User: The target is PhnG, a subunit of alpha-D-ribose 1-methylphosphonate 5-triphosphate synthase, from Pseudomonadota.

Target sequence: MDTCDHLARAQWMSLLAQAEADELMRAMEAFAPALDGMTWLRPAQTGLYMLRGRVGGTGEQFNLGEVSVTRCSVQIGERIGHAWVRGGNRRHAELAACADALMQDINQRAHLQAHVVEPLRKSLTLRREAASRKAAASKVEFFTVVRGE

Starting minibinder: GEEELDDVYAYDFDDDTGVDDYLPLPYKIDGEWKYQLFKISPNEMYLVDDNGNETKLSKEQAKSVLKEAIYLLNQ

The two are predicted to dock like this:
Amino acid sequence: MDTCDHLARAQWMSLLAQAEADELMRAMEAFAPALDGMTWLRPAQTGLYMLRGRVGGTGEQFNLGEVSVTRCSVQIGERIGHAWVRGGNRRHAELAACADALMQDINQRAHLQAHVVEPLRKSLTLRREAASRKAAASKVEFFTVVRGE
Amino acid sequence: GEEELDDVYAYDFDDDTGVDDYLPLPYKIDGEWKYQLFKISPNEMYLVDDNGNETKLSKEQAKSVLKEAIYLLNQ
Repeated sequence: MDTCDHLARAQWMSLLAQAEADELMRAMEAFAPALDGMTWLRPAQTGLYMLRGRVGGTGEQFNLGEVSVTRCSVQIGERIGHAWVRGGNRRHAELAACADALMQDINQRAHLQAHVVEPLRKSLTLRREAASRKAAASKVEFFTVVRGE
Repeated sequence: GEEELDDVYAYDFDDDTGVDDYLPLPYKIDGEWKYQLFKISPNEMYLVDDNGNETKLSKEQAKSVLKEAIYLLNQ
């Protein structure tokens, strides 16, 4: 199950959240008809997601960490899609939520997997490999030259 | 003083739709980081597995997950 081509929801949601916004937008263009009749349950809004703590259970609260996020929830038919995207890009969160909703639709999943999720996965992998080469040059270098031919 | 945290909160956005938050958070399994799906409400946190089963986390487990996730997401 975990070794087949199907992604779990956590995996496609994380890929959608980490995608380049313009790549997601372009990939979703072909799915505009599938979004007909959508309703924003939680319109995209940027805010802070905070982790706070209290020493000893009775002390003052203080921030342990925070991250700026944009979240969105959409309903398409009987499905509700969610997005939780780091940063302030509202359109990114909107499209990620839409894609999540469509991925839950058995009639749409294979098409989104092939034309949206998989290309974004490959793009993210390439970006991560490039970033890893910069940070730790020895990790990936020896495989990149040979495999292209 | 104590180093252990007794209260851990994740602020949600203000809304009244009744829609739960679903967050794919980084979580370390067998020495490797992997995104896992968590369902979050104001005082409860659930791990959602690949089959959609929800397992309620203890307060200590939730604190550990959120602390690590916030740290990693700020890197």

Model: All structures and binding outcomes here are computed predictions, not measurements.

User: The starting design is the reference. What does A10N do, in the binder's first strand, where Ala10 rests against target Tyr49?

Model: The score is essentially unchanged, so the reference stays. Asn10 also rests on Tyr49, suggesting room for a small polar side chain.

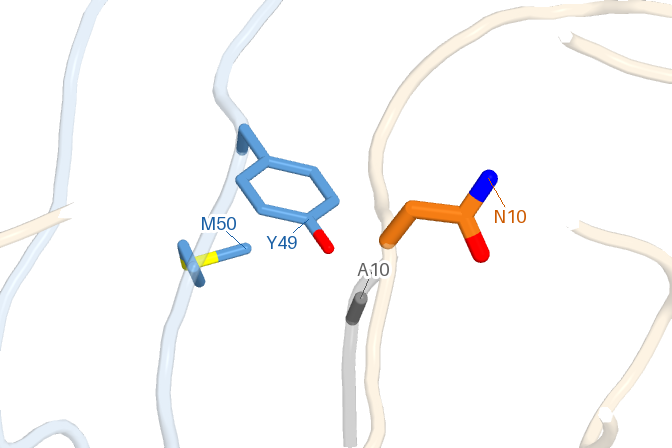
A10N beside target Tyr49 and Met50, with the old side chain gray, the new one orange and target residues blue. In every panel, a dashed line is a polar contact in that particular model; some don't hold up in repeat predictions, and the text doesn't count them.

User: Next are Y11F, Y35S and L37V. Strand residue Tyr11 touches target Met50 and Arg52. In the third strand, Tyr35 contacts target Ser14 and Gln18, and Leu37 touches Met13.

Model: Predicted binding is similar, and the mutations are dropped. The binder shifts: Phe11 meets target Tyr49 and Trp84, Ser35 hydrogen-bonds to Ser14, and Val37 touches target Ala10. Gains and losses may cancel.

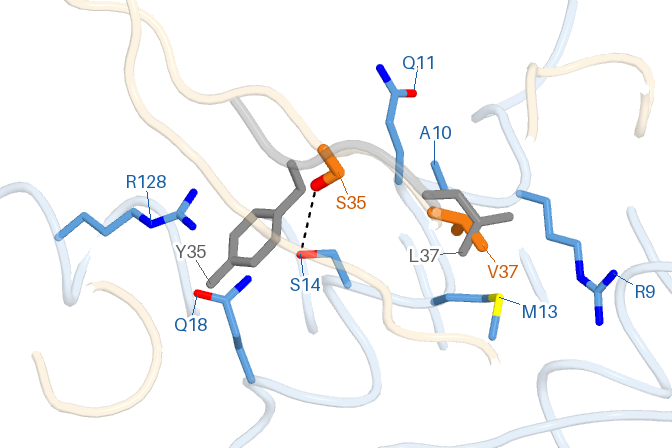
Y35S and L37V with target Ala10, Met13, Ser14 and Gln18.

User: What about T17S, V19M and L23M? Loop residues Thr17 and Val19 graze target Leu41 and Arg42, while Leu23, in the second strand, lies against Tyr49 and Trp84.

Model: This mutant scores above the reference and replaces it. Ser17 hydrogen-bonds to target Arg42, Met19 packs against Leu41 and Arg42 while its backbone bonds to the latter, and Met23 keeps the leucine's partners. A closer-fitting loop probably helps, though no single mutation can be credited.

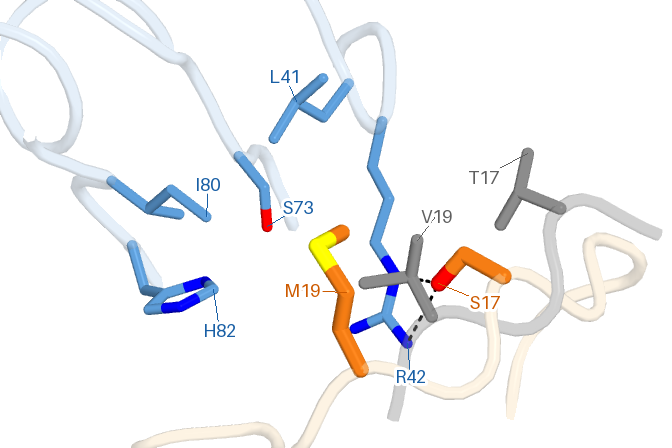
V19M and T17S with target Leu41, Arg42 and Ser73.

User: How do F13N, D50P and I70V fare? Loop residue Phe13 covers target Gln45, Gly47, Val69, Arg71 and Trp84. Asp50 brushes target Ala8 and Gln11, and helical Ile70 sits on Tyr49, Leu51 and Gly65 through Val67.

Model: The predicted effect is strongly negative, and no reliable complex emerges. Shrinking two hydrophobic contacts could be responsible, as could proline's backbone constraint.

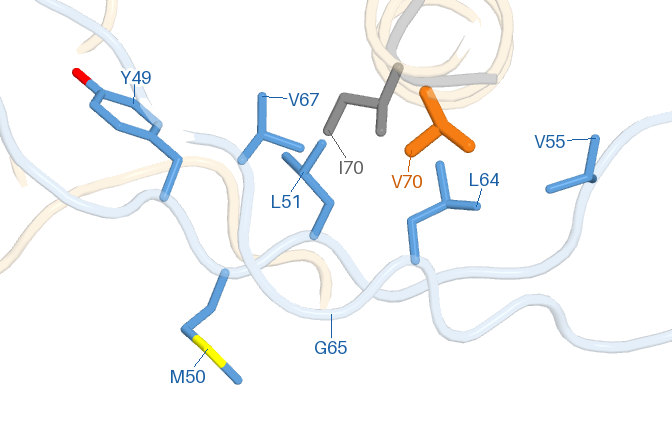
I70V with target Tyr49, Leu51, Gly65 and Val67.

User: And Y9F? Tyr9, in the first strand, only skims target Met50 and Leu51.

Model: It scores level with the reference and is not kept. Phe9 packs against target Tyr49 and Met50, so the hydroxyl appears dispensable.

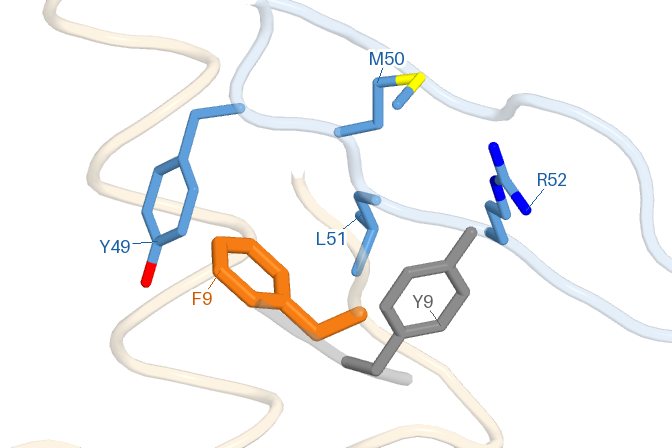
Y9F with target Tyr49, Met50, Leu51 and Arg52.

User: Consider M19I, L37F and L72H. Met19 engages target Leu41 and Arg42, Leu37 touches target Ala10 and Met13, and Leu72 has no stable partner.

Model: The mutant is inferior by the score, and its placement is uncertain. Branched isoleucine may fit the loop poorly, or phenylalanine may crowd the target helix, but the effects cannot be separated.

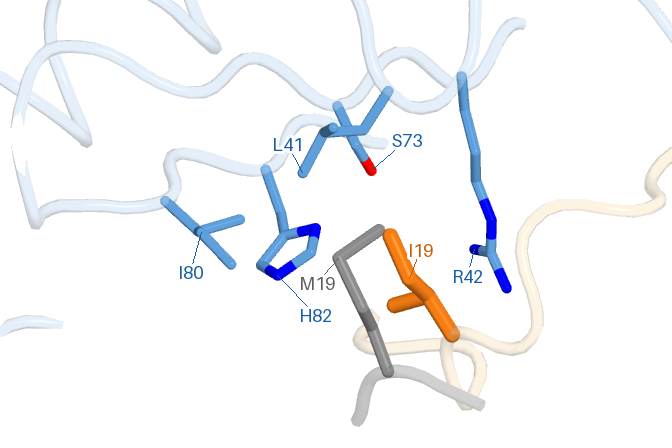
M19I with target Leu41, Arg42 and Ser73.

User: What of L37W, D50E and L73V? Leu37 and Asp50 sit as before. Leu73, near the binder's end, contacts target Val67 and Arg86.

Model: Predicted binding is much weaker, with no dependable pose. Position 37 accepted valine in an earlier combination, so aromatic bulk is a suspect, though its two companions could also be responsible.

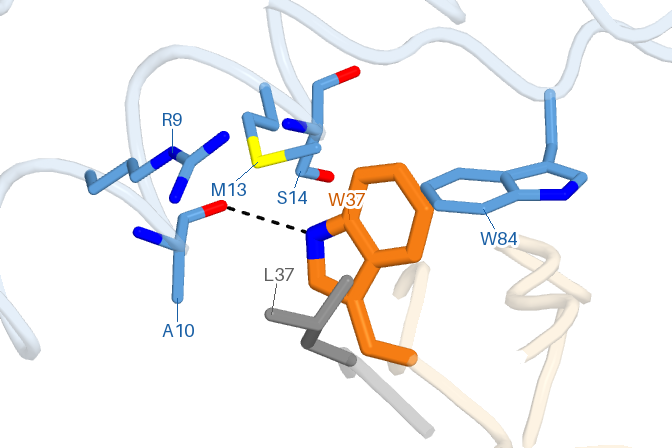
L37W with target Arg9, Ala10, Met13 and Ser14.

User: What happens with F13Y alone, at the ring lying across target Gly47, Val69 and Arg71?

Model: The modelled interaction gets weaker. Tyr13 leaves that patch and only grazes target Leu48, while the first strand gains backbone bonds to the target. The added hydroxyl probably cannot be accommodated where the ring sat.

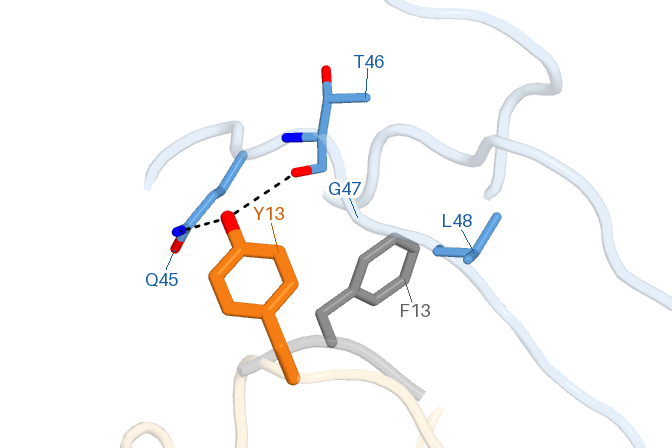
F13Y with target Gln45 through Leu48, the old binder laid onto the new pose.

User: Now D6M, D7Q and G18S. In the first helix, Asp6 touches target Gly53, and Asp7 hydrogen-bonds to Gln61 and the Arg52 backbone. Loop residue Gly18 has no lasting contact.

Model: This mutant scores below the reference. Met6 reaches target Leu51 and Leu64, Gln7 keeps only the backbone bond, and Ser18 brushes Arg42. Losing acidic groups near an arginine-rich surface might outweigh the new packing.

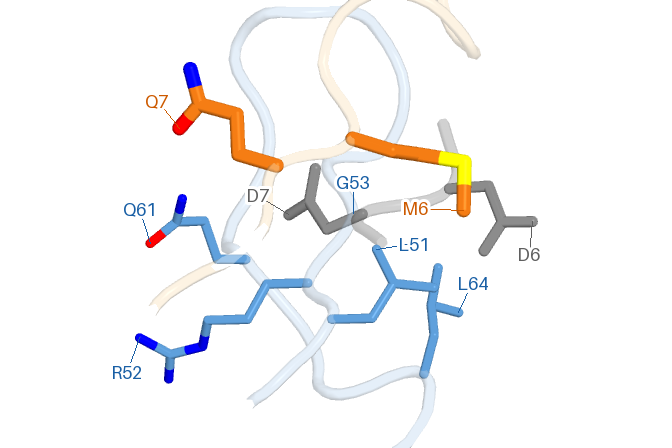
D6M and D7Q with target Leu51, Arg52, Gln61 and Leu64, the old binder laid onto the new pose.

User: Does Y71F matter? Tyr71, in the second helix, has no consistent target contact.

Model: The predicted effect is neutral, and the reference stands. Phe71 finds no regular partner either, which likely explains the indifference.

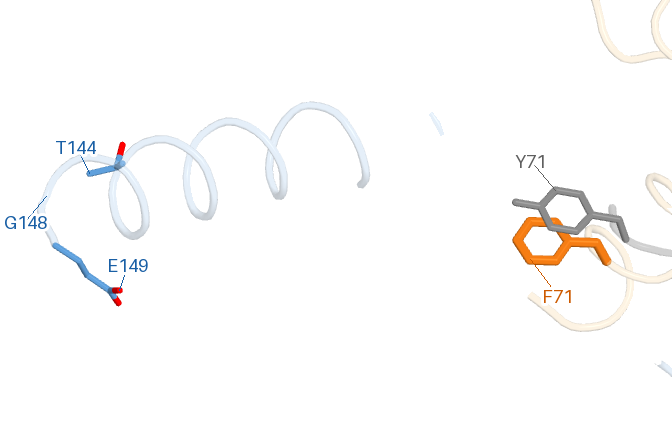
Y71F with target Thr144, Gly148 and Glu149.

User: How about F13T, D15K and D20S, all in one loop? Phe13 covers its usual patch, Asp15 forms salt bridges with target Arg42 and Arg71, and Asp20 grazes Arg42 and His82.

Model: The score falls far below the reference, without a trustworthy pose. Removing the ring and putting a positive charge beside arginines are both plausible causes.

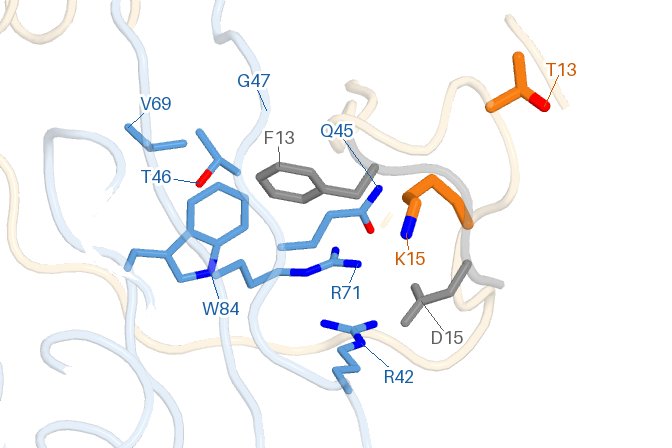
F13T and D15K with target Arg42, Val69 and Arg71, the variant laid onto the earlier design's pose.

User: And Y71W, at that same unengaged helix position?

Model: Predicted binding holds steady, so tyrosine stays. Trp71 also makes no lasting contact, suggesting that ring size matters little here.

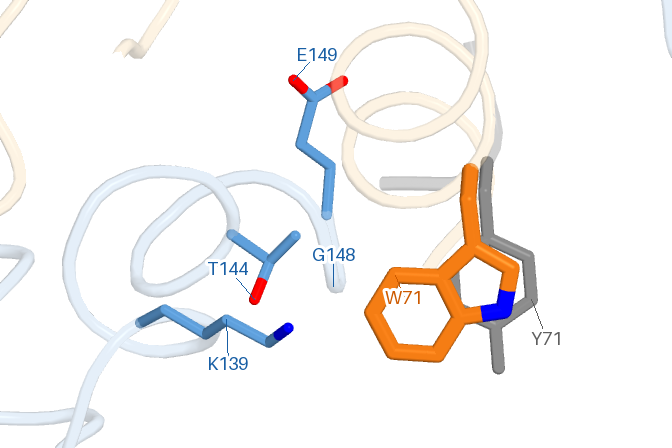
Y71W with target Lys139, Thr144, Gly148 and Glu149.

User: What does F38Y do? Phe38, in the third strand, has no regular contact with the target.

Model: The modelled interaction gets stronger, making this the reference. Tyr38 has no target partner either. Elsewhere, binder Phe13 and Asp21 trade target Trp84 for Tyr49, and the Asp20 backbone bonds to Arg42. The effect may be indirect; the mutated residue's contacts do not explain it.

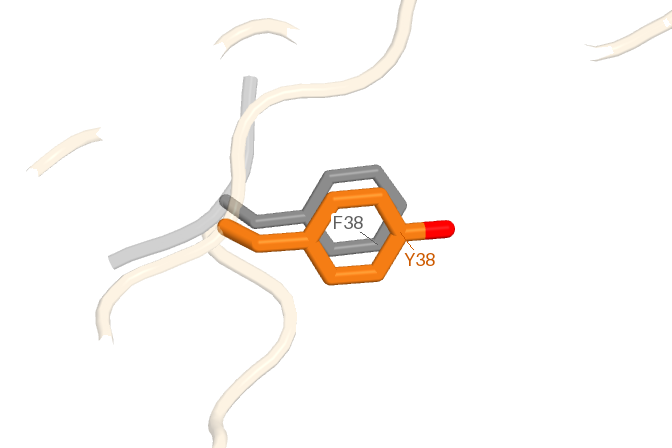
F38Y, with no target residue close enough to be drawn.

User: Next is F13W. Phe13 now lies on target Gln45, Thr46, Gly47, Tyr49 and Arg71.

Model: The score is comparable, and phenylalanine is retained. Trp13 covers target Thr46, Gly47, Val69 and Arg71. Given the tyrosine result, this patch seems to suit a large ring without a hydroxyl at its tip.

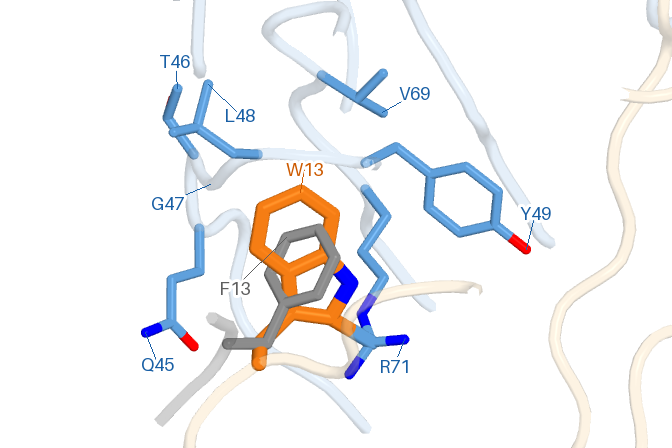
F13W with target Thr46, Gly47, Val69 and Arg71.

User: What about D7P, V8D and L73E? Asp7 now skims target Arg52 and Gln61, Val8 pairs with the Arg52 backbone, and Leu73 contacts Val67, Trp84 and Arg86.

Model: The mutant is far inferior by the score. Pro7 touches target Leu51, Asp8 keeps the backbone pairing, and Glu73 gains a salt bridge to Arg86 but loses Trp84. Binder Phe13 and Asp21 both lose target Tyr49. Proline strain or charges replacing hydrophobic groups may outweigh the new bridge.

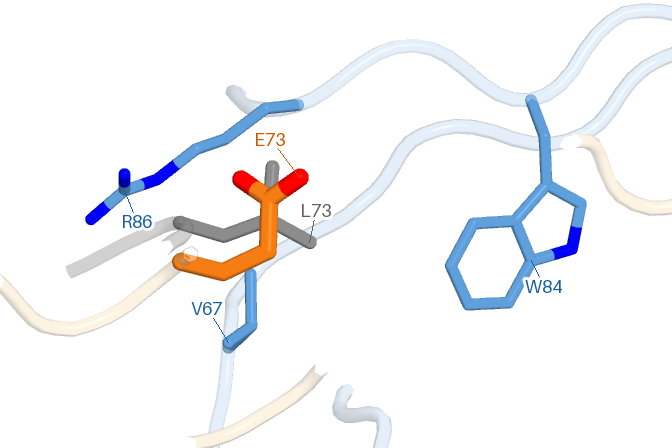
L73E with target Val67, Trp84 and Arg86.

User: And D15E? In this reference, Asp15 only brushes target Gln45 and Arg71.

Model: Predicted binding hardly moves, so the mutation is dropped. Glu15 has no stable partner, suggesting that a longer acid adds nothing.

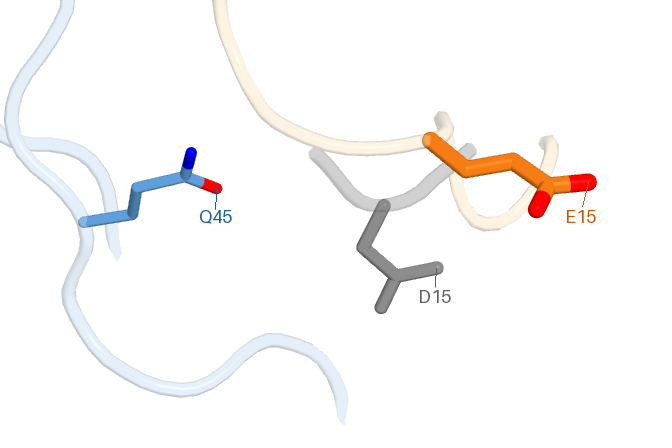
D15E with target Gln45.

User: How does L25R fare? Leu25, in the second strand, packs against target Trp84.

Model: The predicted effect is positive, and this becomes the reference. Arg25 makes no persistent target contact, but binder Asp21 now meets Trp84, Ser17 packs against Arg42, and Trp33 reaches Arg128. Some packing is lost elsewhere, so resettling of the interface is only a tentative explanation.

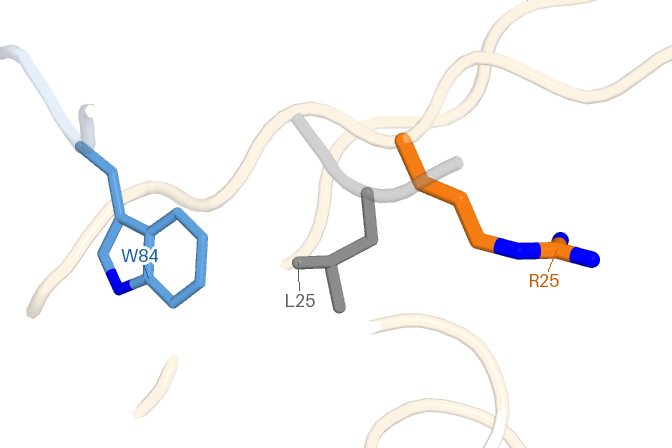
L25R with target Trp84.

User: What about D12E? Asp12, in the first strand, hydrogen-bonds to the target Leu48 backbone through both its backbone and its side chain.

Model: It scores about the same and is not adopted. Glu12 keeps the backbone pairing but exchanges the side-chain bond for packing on target Met50, apparently an even trade.

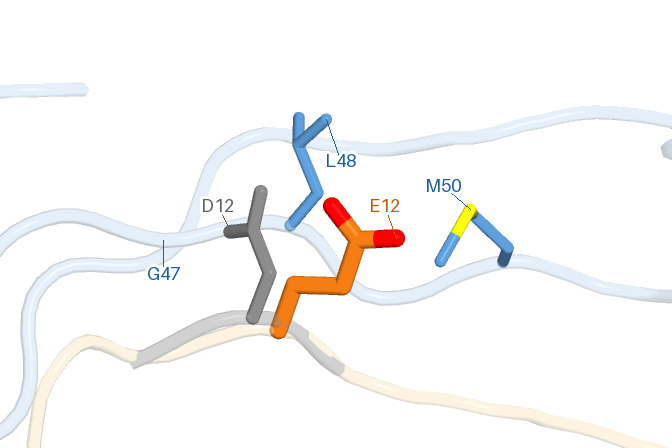
D12E with target Gly47, Leu48 and Met50.

User: Which design is best overall?

Model: The one carrying T17S, V19M, L23M, L25R and F38Y. It scores far above the start, with a confidently predicted interface.

Final sequence: GEEELDDVYAYDFDDDSGMDDYMPRPYKIDGEWKYQLYKISPNEMYLVDDNGNETKLSKEQAKSVLKEAIYLLNQ

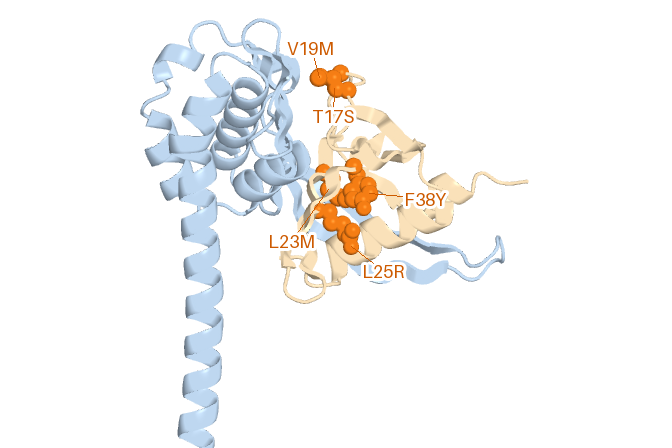
The final complex, with the target pale blue, the binder pale orange and side chains that differ from the start as orange spheres.

User: What does this target want from a binder?

Model: The predictions favor a strand whose backbone, at binder positions 8, 10 and 12, pairs with target Arg52, Met50 and Leu48. Position 13 needs phenylalanine or tryptophan over target Gly47, Val69 and Arg71. Acidic Asp15 and Asp21 complement the Arg42 and Arg71 pair, with Ser17 and Met19 fitting alongside Arg42.

Hydrophobic side chains complete the modelled interface: Met23 on target Trp84, Leu37 on the helix bearing Met13, and Ile70 on Leu51 and Val67. Arg25 and Tyr38 are favored without steady target contacts.

The clearest thing to avoid is tyrosine at 13. Small polar residues there, lysine at 15, aromatics at 37, proline at 7 or 50, and charges at 8 or 73 also look unfavorable, though each appears only alongside other mutations.